Substitutions in a minibinder against a Nocardioides OmpR family regulator

The binder covered a mostly helical surface of a DNA-binding response regulator of the OmpR family from Nocardioides, where nonpolar side chains lay among charged ones and exposed backbone. All structures were computed, and each change in binding reflected how a structure prediction model rated the interface, with nothing measured.

Target sequence, possibly a single domain of the protein: MVTPGRILVAERDPELLELVVPVLRLAGHRVTAARDGLQALGLWRNQPFDLVVLGMVLPRLTGLEVLHELRADAERTQSAVIMLSSLGTREEVRTAVLAGADEVLATPFTVQVLRTRVEELLAERALVGAST

Starting sequence of the 74-residue minibinder: MSLRERQKKRKPIAKRFKTPEEALKFLEEEAEKSGNEEMKKAIEEEKKYAKILGISGKARKAALIRIIEYFIEN

Predicted starting complex, target first:
């Protein structure tokens, strides 16, 4: 049984948000959007999210700064994180993975690839959470 | 590498260390032995963020395990 995911999409580019958010909502997920890092962190702290799609470049707090803050929080249930990497370099991927990203997706990407990765992570998270 | 494969590797490595201090000691010994400068840099960055954000316990161990998995795949 597939439960709709609660997804936070943090991305400064409004055209990318307008492409991604409706596709994820049509797939049955509850999607909240943020265009800057401080807003994203505040939303994450105030309601539960199963997954965060996180752009690297965000105003106020960078994507990496947001990710570090998420992973530092021992009290809240952690979210799966997909980082959107603009350069796709080995160093950029390493930095994101070490900061705690579960997946790094290089731009350009298709919305279908992103949706596939979102749903794969949500499914794997549900399996891990169901273990007792 | 898929999420499933990464989680499998994490489980065995996480069981090797009870505390973040044990994981850090292992990491530092491996970095010194190998002379891997990227690994040394990653260790120093982890220490910096742990101090700045006050990260300890389970959250810190998880961060150190990510470094172990990235550089030492067993």
């Amino acid at each position: 049984m597939v439960t709709p995911g609660r997804i936070l999409v943090a991305e400064r580019d409004p055209e990318l948000l307008e492409l991604v958010v409706p596709v994820l909502r049509l797939a049955g997920h509850r999607v909240t959007a943020a265009r800057d890092g401080l807003q994203a962190l505040g939303l994450w702290r105030n309601q539960p999210f199963d997954l965060v799609v996180l752009g690297m470049v965000l105003p106020r707090l960078t994507g990496l700064e947001v990710l570090h803050e998420l992973r530092a929080d021992a009290e809240r249930t952690q979210s799966a994180v997909i980082m959107l990497s603009s350069l796709g370099t080995r160093e950029e991927v390493r930095t994101a993975v070490l900061a705690g990203a579960d997946e790094v997706l290089a731009t350009p990407f298709t919305v279908q690839v992103l949706r596939t990765r979102v749903e794969e992570l949500l499914a794997e998270r549900a399996l891990v959470g169901a273990s007792t | 590498m898929s999420l499933r494969e990464r989680q499998k590797k994490r489980k065995p490595i996480a069981k090797r260390f009870k505390t973040p201090e044990e994981a850090l000691k292992f990491l530092e010994e491996e970095a010194e032995k190998s002379g891997n400068e990227e690994m040394k840099k990653a260790i120093e960055e982890e220490k910096k963020y742990a101090k700045i954000l006050g990260i300890s316990g389970k959250a810190r161990k998880a961060a150190l395990i990510r470094i172990i998995e990235y550089f030492i795949e067993n």

Binder helix 1 lay against target Asp102 and Glu124. Helix 3 and the following loop ran from target Arg94 to His68 and Ala72, while helix 4 covered target Leu98 to Gly100. Each mutant carried substitutions in the binder and was compared with the parent sequence, meaning the best design up to that point.

1. In p.Lys41Glu/p.Ile55Thr, the original helix 3 lysine had grazed target Glu91, and the loop isoleucine had rested on target Ala72. The pair was predicted to improve binding greatly, and this mutant became the parent sequence. Thr55 still met target Ala72, while Glu41 had no stable partner in this model. A smaller loop residue or the charge reversal may have helped, but their effects were not separated.

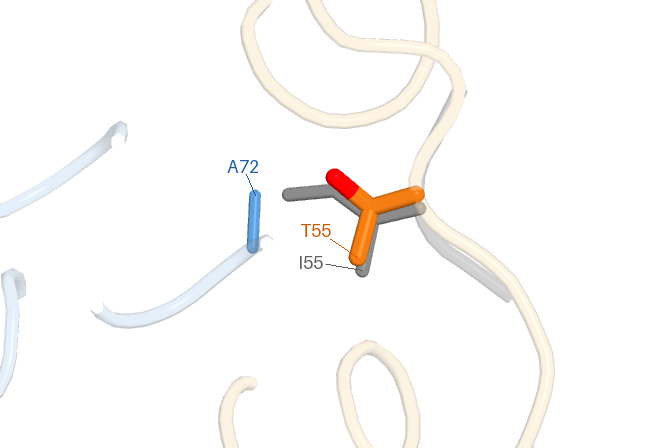
Substitution p.Ile55Thr beside target Ala72, with the old side chain gray, the new one orange and the target blue. Throughout, dashed lines are the polar contacts of just the one model drawn; the text goes by what most predictions agree on, which may be fewer bonds.

2. The substitutions p.Tyr49Thr/p.Leu53Arg changed two helix 3 residues that touched target His68, with the leucine also reaching Glu69 and Ala72. They were predicted to be very harmful. Both new residues met target His68, and Arg53 formed a salt bridge with Glu69 but missed Ala72. The charge pair probably could not replace the lost aromatic and aliphatic packing.

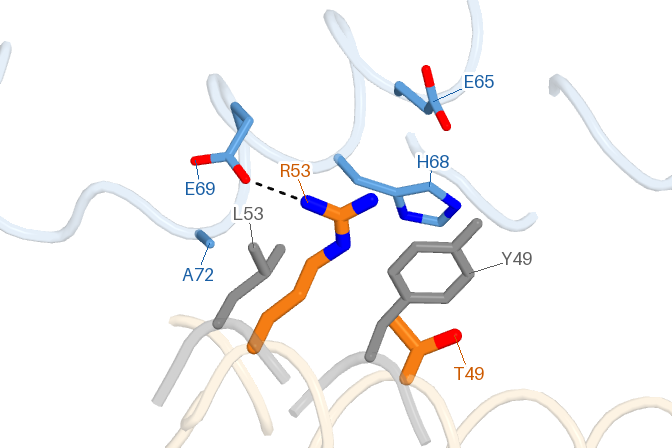
Substitutions p.Tyr49Thr/p.Leu53Arg with target Glu65, His68, Glu69 and Ala72.

3. Mutant p.Glu38Gln/p.Tyr70Glu replaced a helix 3 glutamate salt-bridged to target Arg94 and a helix 4 tyrosine lying across target Arg94, Val97 and Leu98. Binding was predicted to be severely impaired. The binder could not be placed reliably, perhaps because it had lost both a charge pair and a ring covering nonpolar surface.

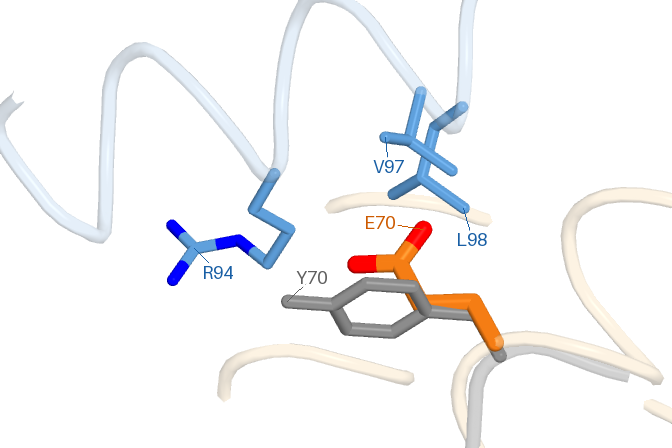
Substitution p.Tyr70Glu, overlaid on the parent pose, with target Arg94, Val97 and Leu98.

4. In helix 4, p.Lys61Met/p.Ile65Val altered two residues without consistent target contacts. The pair was predicted to be helpful and was carried forward. Neither new residue engaged the target, but binder Phe71 gained contact with target Leu98. The helix may have settled differently, although no contact at the substituted positions explained the gain.

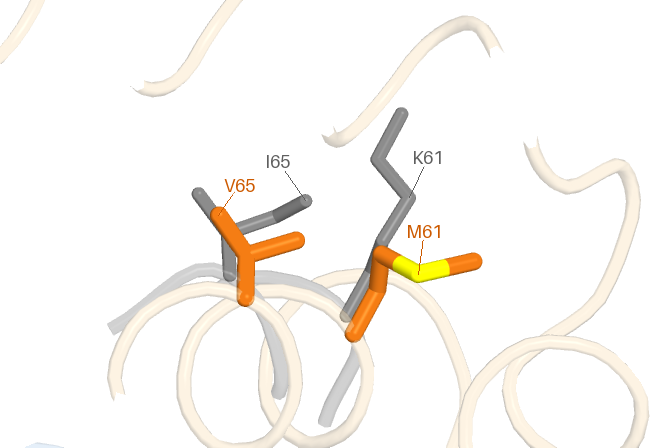
Substitutions p.Lys61Met/p.Ile65Val, with no target residue near enough to draw.

5. The single substitution p.Thr55Leu replaced the loop threonine resting on target Ala72. It was predicted to impair binding. Leu55 still touched that alanine, but binder Phe71 lost contact with target Leu98. A larger, more hydrophobic side chain apparently suited the loop less well.

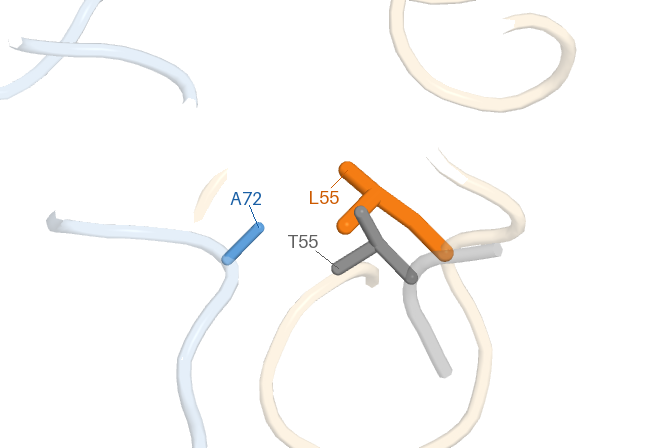
Substitution p.Thr55Leu beside target Ala72.

6. Mutant p.Leu53Met changed the helix 3 leucine seated against target His68, Glu69 and Ala72. The change was predicted to be harmful. Methionine reached the same three residues, so the contacts did not account for the result. The branched, less flexible leucine may simply have fitted better.

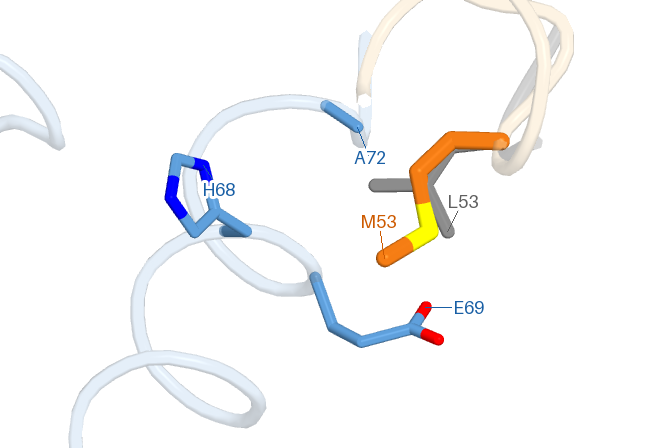
Substitution p.Leu53Met with target His68, Glu69 and Ala72.

7. In p.Tyr49Asn, the helix 3 tyrosine lying against target His68 gave way to a small amide. This was predicted to impair binding. Asn49 kept the contact and added a hydrogen bond to the histidine, while binder Phe71 parted from target Leu98. The broad ring was probably worth more than the added polar bond.

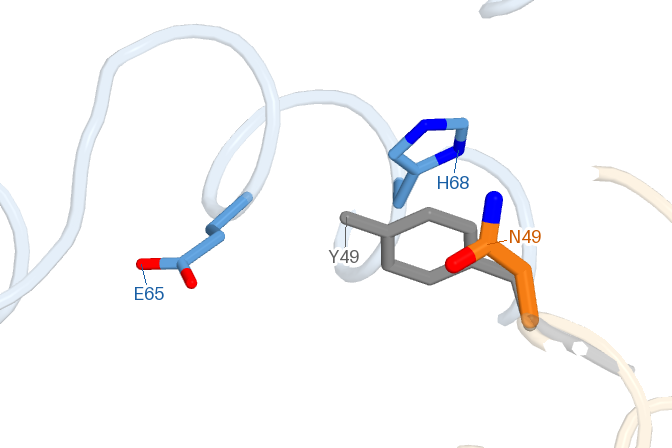
Substitution p.Tyr49Asn with target Glu65 and His68.

8. The pair p.Arg66His/p.Ile67Glu lay in helix 4. Arg66 had hydrogen-bonded to the backbone of target Leu98 and Ala99 and touched Gly100, despite the nearby positive charge of target Arg71. Ile67 had only brushed target Leu98. The mutant was predicted to impair binding severely and gave no dependable bound arrangement. Histidine was probably too short to reproduce the backbone bonds, and the glutamate may have disturbed nonpolar packing.

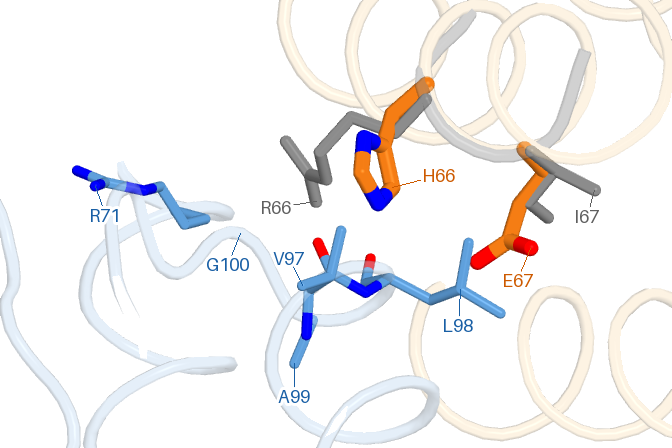
Substitutions p.Arg66His/p.Ile67Glu, overlaid on the parent pose, with target Arg71 and Val97 to Gly100.

9. Mutant p.Lys18Glu/p.Glu45Ile changed a loop lysine with no regular target partner and a helix 3 glutamate in marginal contact with target His68 and Thr95. The combination was predicted to be very harmful, and the binder's position became uncertain. The sparse original contacts did not explain so large an effect.

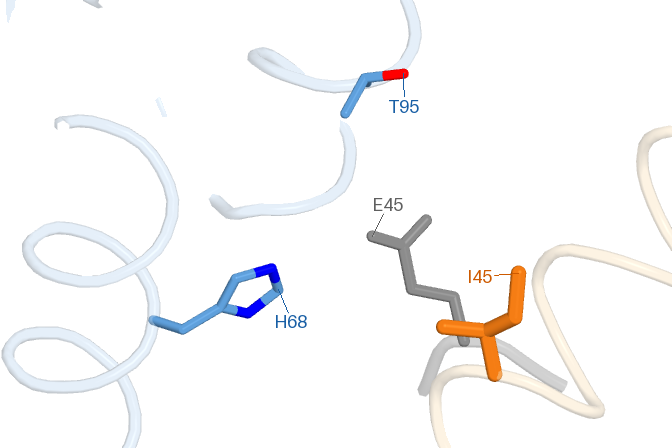
Substitution p.Glu45Ile, overlaid on the parent pose, with target His68 and Thr95.

10. In helix 1, p.Arg4Pro/p.Arg6Met replaced two arginines. Arg4 had skimmed target Glu124 and Val128, whereas Arg6 had met target Asp102 through packing, a salt bridge and a backbone hydrogen bond. The pair was predicted to be harmful. Neither new residue held a contact, binder Leu3 left target Glu124 and Arg125, and binder Gln7 left target Val128. Methionine could not supply the polar bonds, and proline may have distorted the helix.

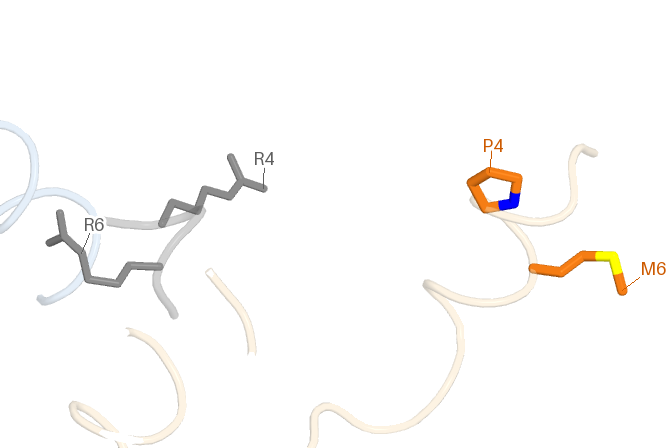
Substitutions p.Arg4Pro/p.Arg6Met, with the parent overlaid on the new pose and no target residue near enough to draw.

11. The substitutions p.Tyr49Leu/p.Phe71Asp exchanged two aromatic residues, one in helix 3 against target His68 and the other in helix 4 against target Leu98. They were predicted to impair binding greatly, and no reliable complex emerged. Losing both rings, with a charge introduced beside nonpolar surface, was a plausible cause.

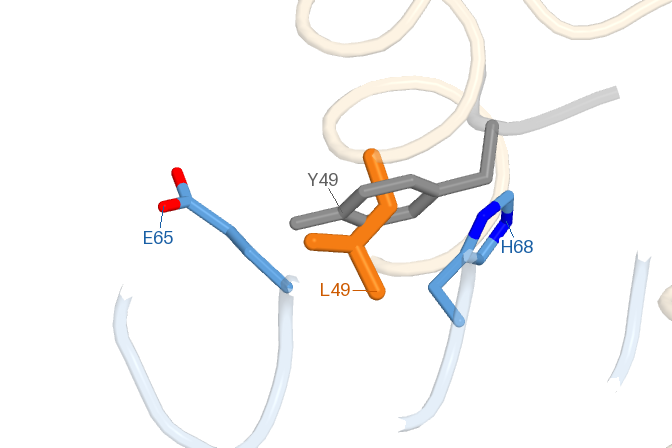
Substitution p.Tyr49Leu with target Glu65 and His68.

12. Mutant p.Tyr49Arg put a long, charged side chain in place of the ring on target His68. It was predicted to be harmful. Arg49 retained that contact and binder Ala59 reached target Ala74, but binder Arg6 lost its packing and backbone bond at target Asp102, and binder Phe71 lost target Leu98. These distant changes suggested that the binder sat differently without the tyrosine.

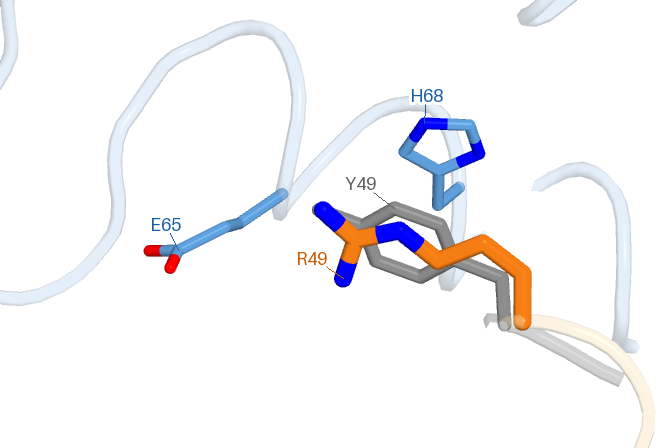
Substitution p.Tyr49Arg with target Glu65 and His68.

13. In p.Glu46Leu/p.Thr55Ile, a helix 3 glutamate without a lasting target contact was replaced, and the loop residue on target Ala72 reverted to its starting identity. The pair was predicted to be very harmful, leaving the binding mode unresolved. This was consistent with a preference for threonine at position 55, although Leu46 could also have been responsible.

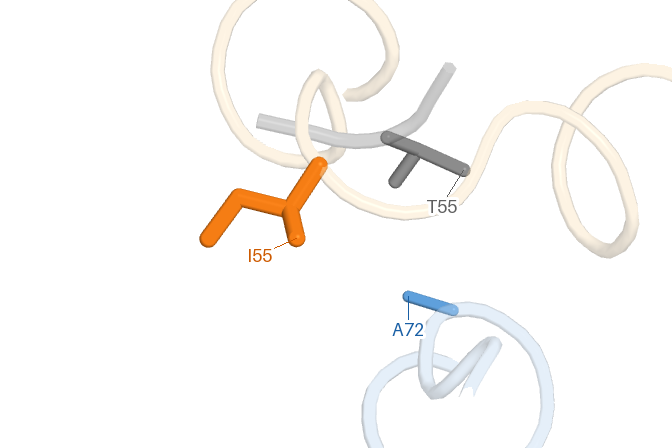
Substitution p.Thr55Ile, overlaid on the parent pose, beside target Ala72.

14. The substitution p.Pro12Glu changed a helix 1 residue that made no persistent contact with the target. It was predicted to improve binding and joined the parent sequence. Glu12 also stayed off the target, and binder Arg6 lost its packing against target Asp102, so the contacts offered no explanation. Because proline lacks a backbone amide hydrogen, its removal may have steadied the helix.

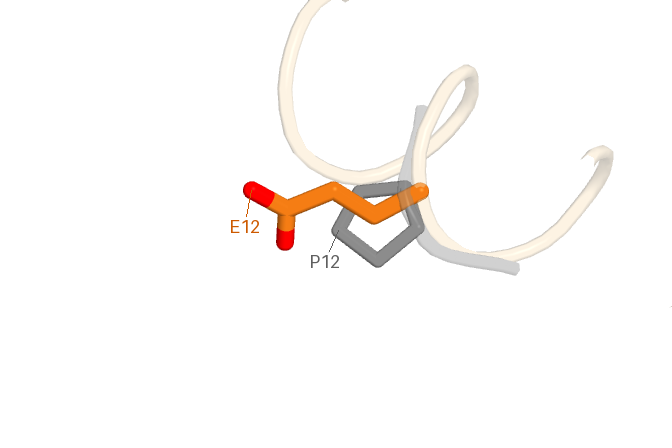
Substitution p.Pro12Glu, with no target residue near enough to draw.

15. Mutant p.Ala59Phe/p.Arg66Asn altered the helix 4 alanine touching target Ala72 and the arginine bonded to the backbone of target Leu98 and Ala99. Binding was predicted to be greatly impaired, and the binder had no trustworthy placement. Phenylalanine may have crowded a close approach, while asparagine, like histidine earlier, probably lacked the reach of arginine.

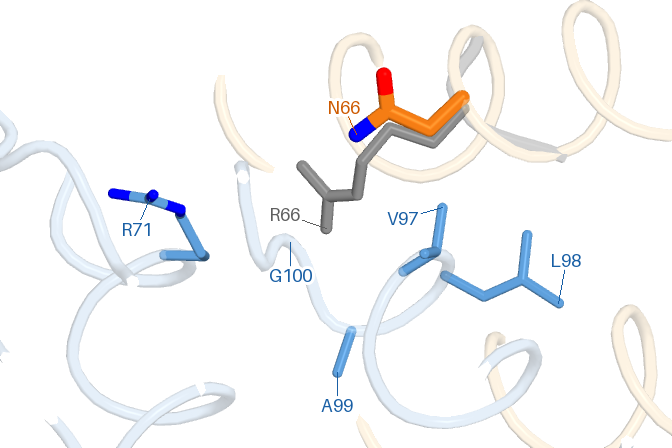
Substitution p.Arg66Asn, overlaid on the parent pose, with target Arg71 and Val97 to Gly100.

16. In p.Thr55His, an imidazole ring replaced the short loop side chain on target Ala72. The substitution was predicted to be harmful. His55 touched target His68, Glu69 and Ala72 and hydrogen-bonded to Glu69. Binder Leu3 and Arg66 also gained contacts, but binder Leu53 lost target Ala72 and binder Gln7 lost target Val128. As with leucine, extra bulk here may have shifted the binder from a better fit.

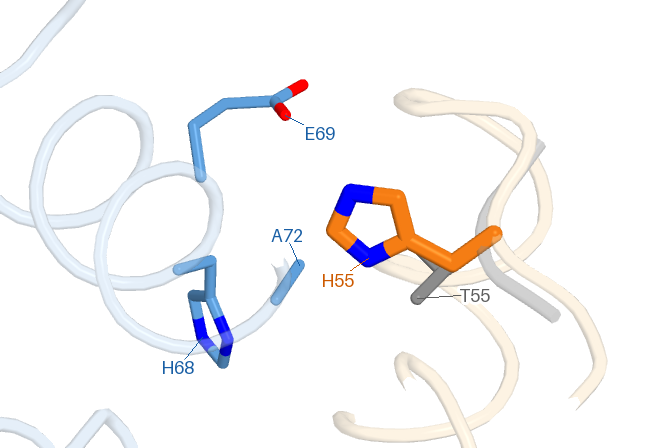
Substitution p.Thr55His, with the parent overlaid on the new pose, beside target His68, Glu69 and Ala72.

The best design was mutant 14, which carried p.Pro12Glu/p.Lys41Glu/p.Ile55Thr/p.Lys61Met/p.Ile65Val. It was predicted to bind far better than the starting design, and its interface was modelled with confidence.

Its sequence was: MSLRERQKKRKEIAKRFKTPEEALKFLEEEAEKSGNEEMKEAIEEEKKYAKILGTSGKARMAALVRIIEYFIEN

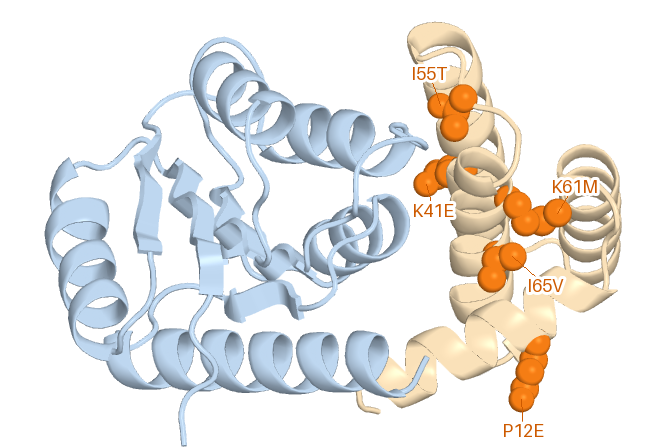
The final complex, with the target pale blue, the binder pale orange and side chains that differ from the start as orange spheres.

At target His68, Glu69 and Ala72, the predictions favored an aromatic ring at binder position 49, leucine at 53 and a small threonine at 55. Single substitutions supported all three preferences. Elsewhere, they favored a long hydrogen-bond donor, binder Arg66, at the backbone of target Leu98 and Ala99, and an aromatic Tyr70 over target Arg94, Val97 and Leu98. Acidic residues complemented the neighboring positive charges: in the final model, binder Glu38 paired with target Arg90 and Arg94, and binder Glu41 with Arg94. In helix 1, Arg6 bonded to the backbone of target Asp102, and the nonpolar Leu3 lay against target Leu121, Glu124 and Arg125. These assignments were less certain, since Leu3 was never varied and the others changed only in pairs.

Overall, the predictions favored keeping these contact residues and leaving helix 1 free of proline. They disfavored added bulk at position 55, shorter residues at 66, and the exchange of aromatic or leucine packing for polar or charged groups, even where a new hydrogen bond or salt bridge formed.